Mutating a nanobody against an ACB domain-containing protein

The target is a eukaryotic ACB domain-containing protein: MANTGCQVTARAAICRFARFSVSRFLINLYTMSLDERFNKAAENVKNLKSKPSDEDLLELYGLFKQATVGDVNTSAPGLLDLKGKAKWNAWNGRKGLSQDQAKEQYIAKADSLVSSLGLA

The starting nanobody, numbered sequentially along its chain, is: QVQLVESGGGLVQAGDSLTLSCAASGRTDRIDFMGWFRQHPGKEREFVASITVKNGRLYYADSVKGRFTISRDDVKNMVYLQMNSLKPEDTAVYYCAADEVGLPPYDPDFYDYWGQGTQVTVSS

Nothing here was measured; all structures and effects on binding are a model's predictions.

The first variant carries R30I, R57W and P104W, and predicted affinity is essentially unchanged. In CDR3, W104 spreads across target K46, L57 and the loop around K51, while in CDR2, W57 gives up arginine's salt bridge to target E43. I30 removes a positive charge near target K65. The pose shifts, gains and losses perhaps cancel, and the start remains the running best.

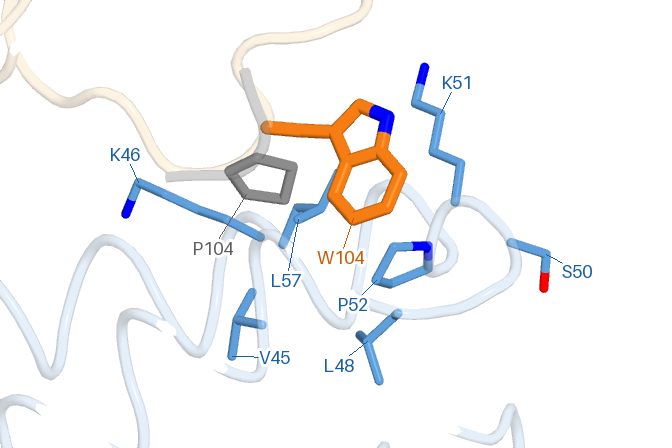
P104W, with the old side chain gray, the new one orange and target residues, including K46, K51 and L57, blue. In every panel, a dashed line is a polar contact in that particular model; some don't hold up in repeat predictions, and the text doesn't count them.

With Y59W and P105D, the nanobody is predicted to bind more weakly. Both original residues lie against target K46. An aspartate might suit that lysine, but no reliable pose emerges to show what either mutation does, and both are dropped.

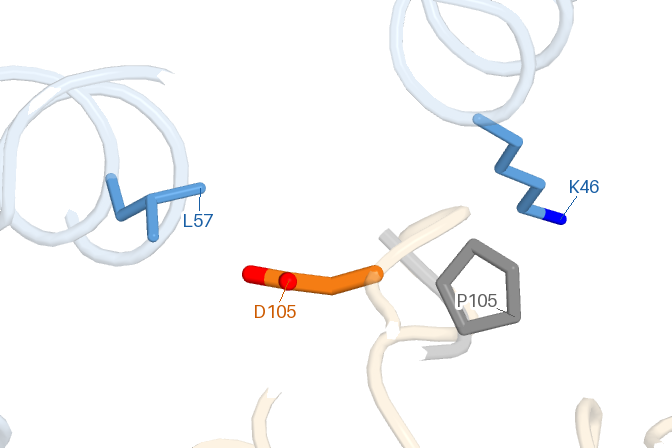
P105D near target K46 and L57, with the variant laid onto the earlier pose.

T52D, alone in CDR2, is predicted to boost binding. The threonine only grazes target K46, whereas the aspartate forms a salt bridge with it. That pairing seems to outweigh the like charge of target E43 nearby and some lost packing elsewhere. This becomes the running best.

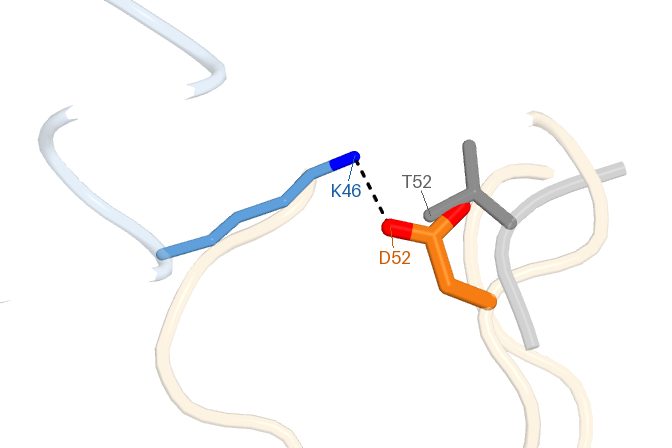
T52D beside target K46.

Combining G102S, D107F and F110L in CDR3 comes out behind in the prediction. S102 reaches target F64, but F107 replaces the salt bridge to target K51 with nonpolar contact. L110 hardly reaches the surface that phenylalanine covers, formed by target L57, L58, Y61 and K87. Either loss could be responsible, and the set is discarded.

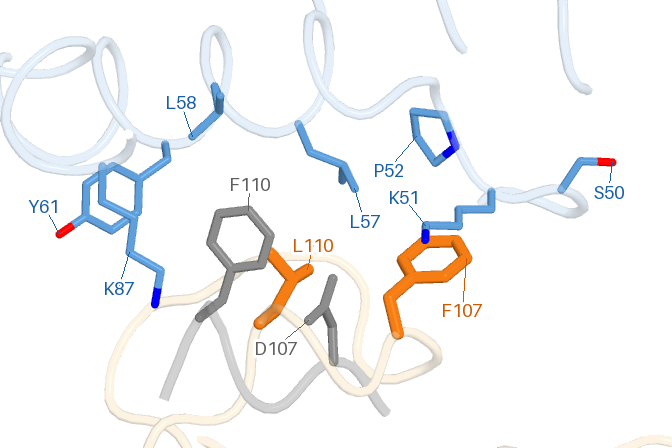
F110L and D107F near target K51, L57, L58, Y61 and K87.

Next come D52N, D109S, F110W and Y111N, and predicted affinity falls sharply. The model cannot place this variant with confidence. Neutral residues at 52 and 109 cannot keep the salt bridges to target K46 and K83, a plausible cost, though the four mutations cannot be separated. None is kept.

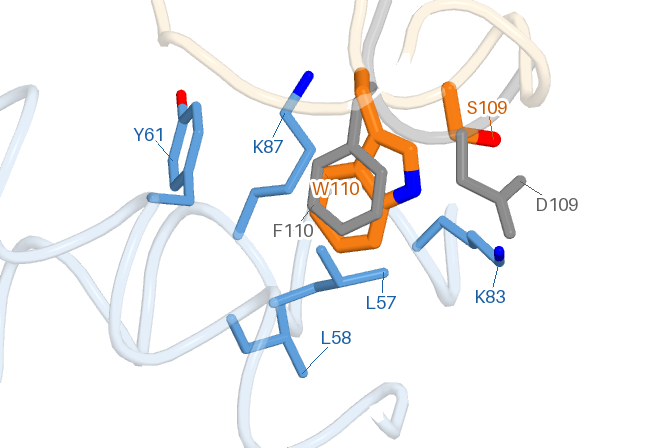
F110W and D109S with target L57, L58, Y61, K83 and K87.

R30N, F33I and Y106A leave predicted binding about where it was. The old side chains touch target T68 and V69, K46, and K51 respectively, and their replacements make no lasting contact. These interactions look dispensable, and the running best stands.

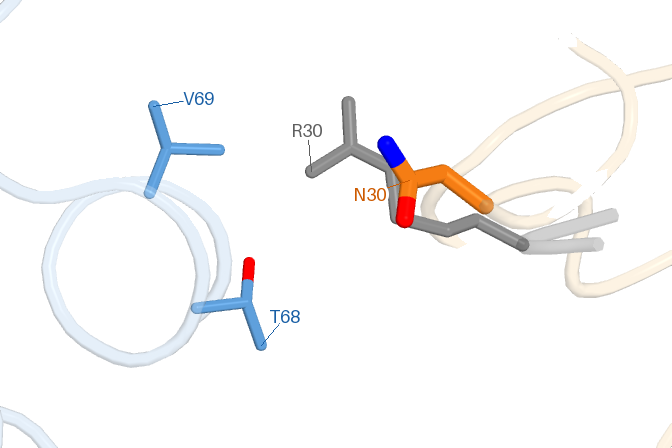
R30N near target T68 and V69.

A variant pairing Y59W with F110V is predicted to bind far more weakly and is set aside. Its pose is uncertain. Binder Y59 has no stable contact in the running best, whereas valine is probably too short to replace F110 against target L57, L58 and Y61. Still, Y59W has now appeared in two losing variants and may contribute.

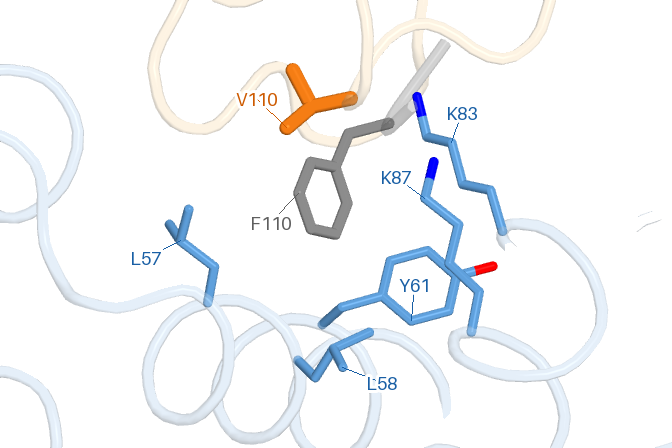
F110V with target L57, L58, Y61, K83 and K87.

Introducing V101Y and D112Y is predicted to diminish binding greatly, so neither stays. Binder V101 rests against target Y61 and F64, and D112 pairs with target K87. Tyrosine may crowd the first site and removes the charge at the second, but without a dependable pose this is conjecture.

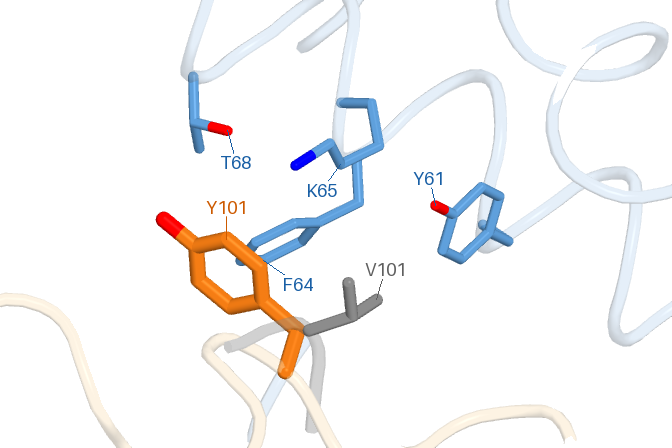
V101Y near target Y61, F64, K65 and T68, with the variant laid onto the earlier pose.

For L103M with F110L, predicted affinity falls. The original side chains share a hydrophobic patch around target L57 and Y61. A flexible methionine and a smaller leucine may fill it less well, although the model settles on no clear arrangement. The T52D design remains the running best.

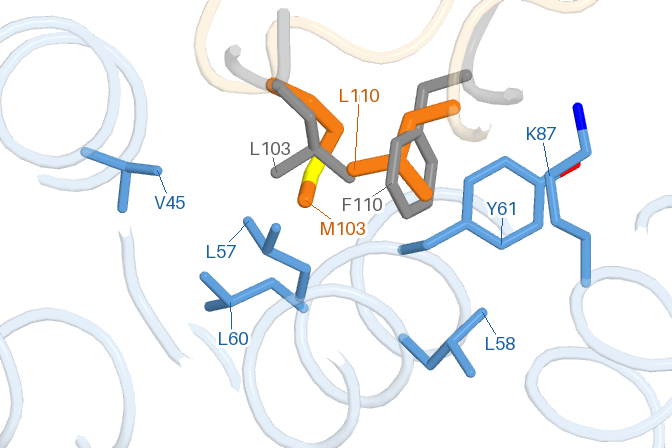
L103M and F110L among target V45, L57, L58, L60, Y61 and K87.

G102P and P104L together come out far ahead in the prediction. Where glycine only brushes target K46, P102 nestles against both K46 and F64, and L104 adds target K51 to the L57 contact that proline made. Proline at 102 may also stiffen CDR3 in a useful shape. The credit belongs to the pair, which joins the running best.

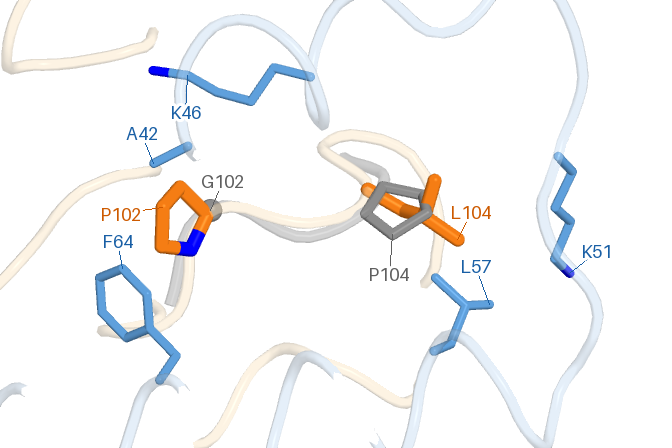
G102P and P104L with target A42, K46, K51, L57 and F64.

With R30F, E100V, P102I and D109V, predicted affinity drops steeply. No trustworthy pose is found. The valines remove the acids that pair with target K65 and K83, and isoleucine replaces the proline against target F64, so there are several possible causes. All four are dropped.

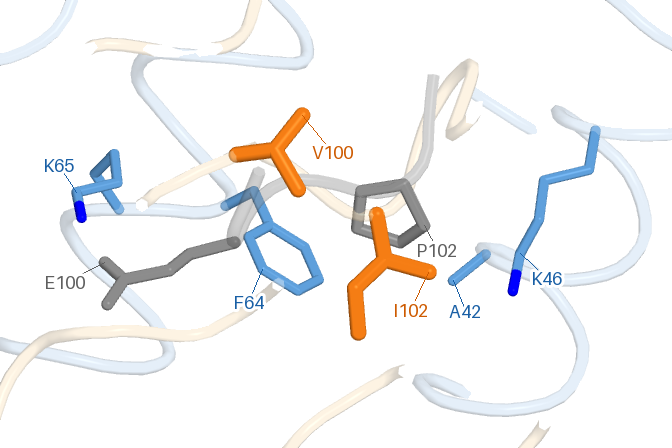
P102I and E100V near target A42, K46, F64 and K65.

The combination of R30T, P102I and D109E is predicted to bind much more weakly and is not kept. Again the placement is unreliable. E109 preserves the charge that pairs with target K83, so its extra length may matter, or the branched isoleucine at 102, shared with the previous variant, may fit poorly.

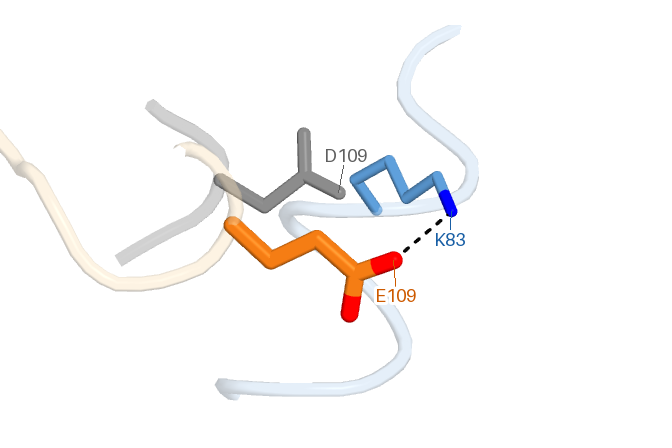
D109E beside target K83.

D32N, V53A and Y106I are predicted to make the nanobody bind more tightly. N32, in CDR1, just reaches target F64, while A53 and I106 hold no steady contact. The old residues also do little at the interface by this stage, so the contacts do not explain the gain. All three are carried forward.

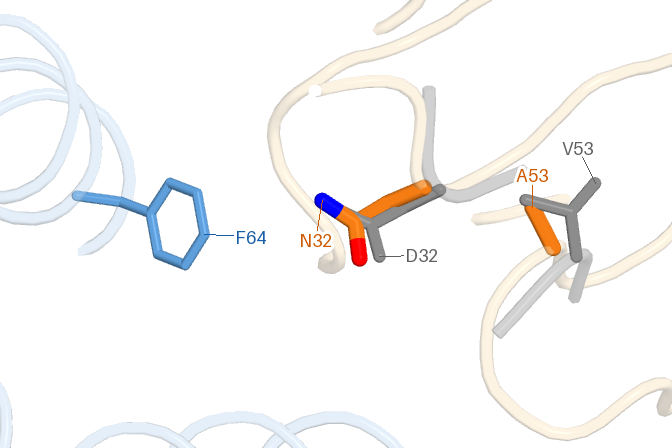
D32N and V53A, with target F64.

Adding F33A, N55S, D99L and L103F comes out ahead in the prediction. L103 touches target L60 and Y61, and the larger F103 covers V45 and L57 as well. A33 leaves target K46, which now hydrogen bonds to binder N32; S55 loses a hydrogen bond to target E43; and position 99 stays out of contact. Fuller hydrophobic packing is a likely explanation, though it is not isolated. This is the new running best.

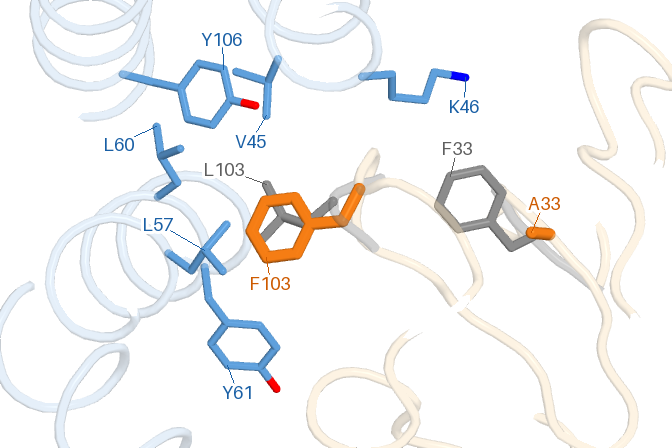
L103F and F33A with target V45, K46, L57, L60, Y61 and Y106.

E100D, P102Y, D107S and D112S are predicted to diminish binding severely. The shorter D100 no longer reaches target K65, and the serines give up the salt bridges to target K51 and K87. Y102 keeps proline's contacts and adds a hydrogen bond to target E43, which apparently cannot compensate. The set is discarded.

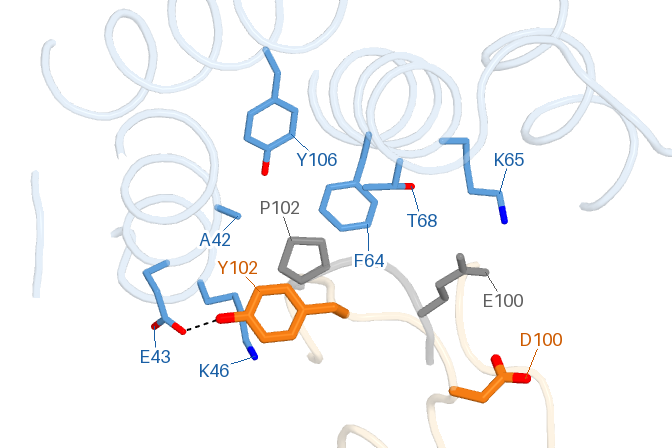
P102Y and E100D near target A42, E43, K46, F64 and K65.

A53V, P102G, D107N and F110W make no real difference to predicted affinity. V53 stays out of contact, G102 only skims the surface, and N107 loses the salt bridge to target K51. W110 covers the same target residues as phenylalanine, and binder D112 gains a salt bridge to target K65. Unless gains mask their loss, neither P102 nor D107 is essential here. The running best is unchanged.

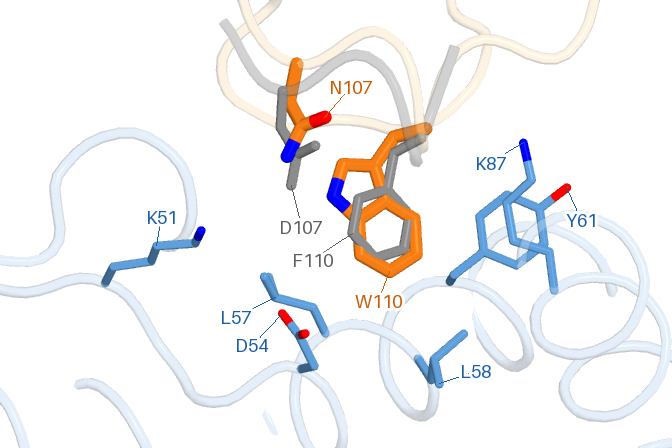
F110W and D107N with target K51, D54, L57, L58, Y61 and K87.

On introducing L104Y and Y113W, predicted affinity falls a long way. Position 104 only grazes target K46 before and after, and position 113 loses a marginal contact with target K65. Such small changes do not account for the result, and neither mutation is kept.

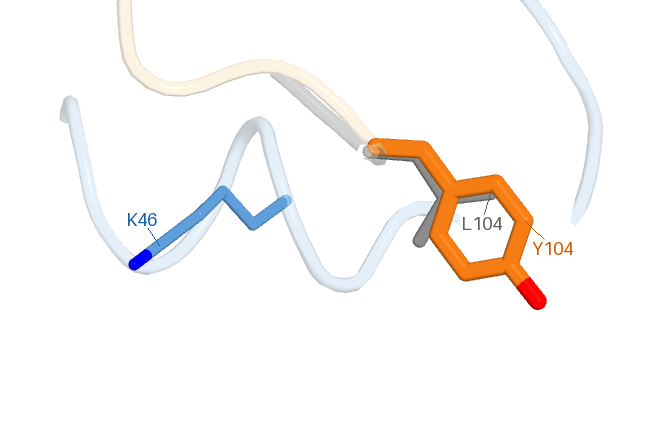
L104Y beside target K46.

A variant with D52E, F103I and Y111L comes out far behind in the prediction. E52 keeps the salt bridge to target K46, and L111 keeps the backbone hydrogen bond to target K87. I103, however, holds only target L57, losing V45, L60 and Y61, which makes it the likeliest cause. This set is dropped too.

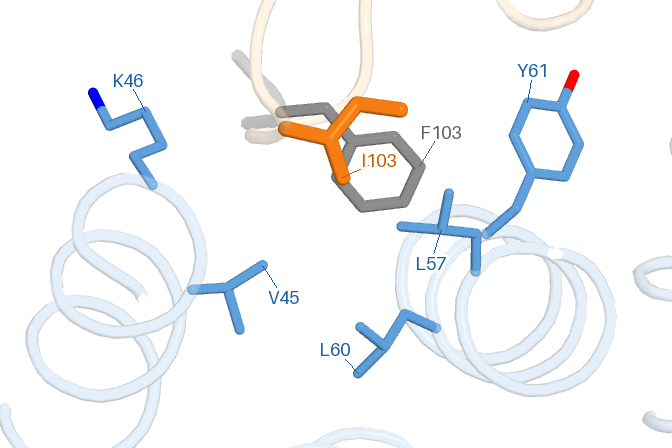
F103I among target V45, K46, L57, L60 and Y61.

The best design overall carries D32N, F33A, T52D, V53A, N55S, D99L, G102P, L103F, P104L and Y106I. It has a confidently modelled interface and is predicted to bind far more tightly than the start: QVQLVESGGGLVQAGDSLTLSCAASGRTDRINAMGWFRQHPGKEREFVASIDAKSGRLYYADSVKGRFTISRDDVKNMVYLQMNSLKPEDTAVYYCAALEVPFLPIDPDFYDYWGQGTQVTVSS

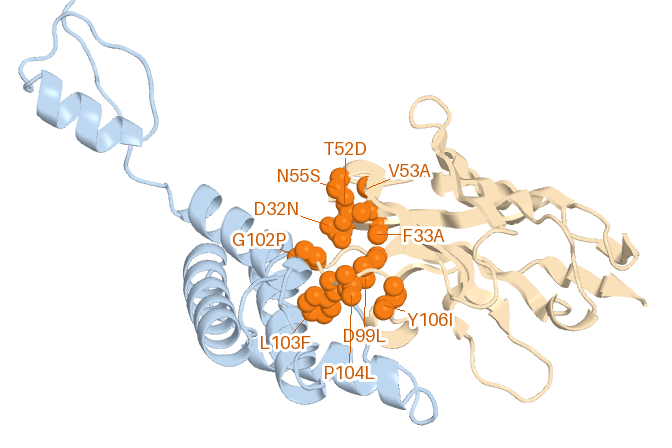
The final complex, with the target pale blue, the binder pale orange and side chains that differ from the start as orange spheres.

The predictions favor a binder that fills the hydrophobic surface of this target's helices and meets the surrounding lysines with acids. CDR3 does most of the packing. Phenylalanine at binder position 103 covers target V45, L57, L60 and Y61, and a large aromatic at 110, phenylalanine or possibly tryptophan, covers target L57, L58 and Y61. Compact side chains at 101 and 102, valine and proline in the best design, sit against target F64; the proline's predicted benefit comes paired with leucine at 104.

Around that core, the predictions favor binder D52 for target K46, the only gain traced to a single mutation, along with E100 for target K65, D109 for K83 and D112 for K87. Binder D107 pairs with target K51 but seems more negotiable, and the original side chains at binder positions 33 and 106 can be spared. Although the evidence comes from combined mutations, the predictions argue against aliphatic residues replacing the aromatics at 103 and 110, isoleucine or tyrosine at 102, tyrosine at 101 or 104, tryptophan at 59, and removing several acids at once.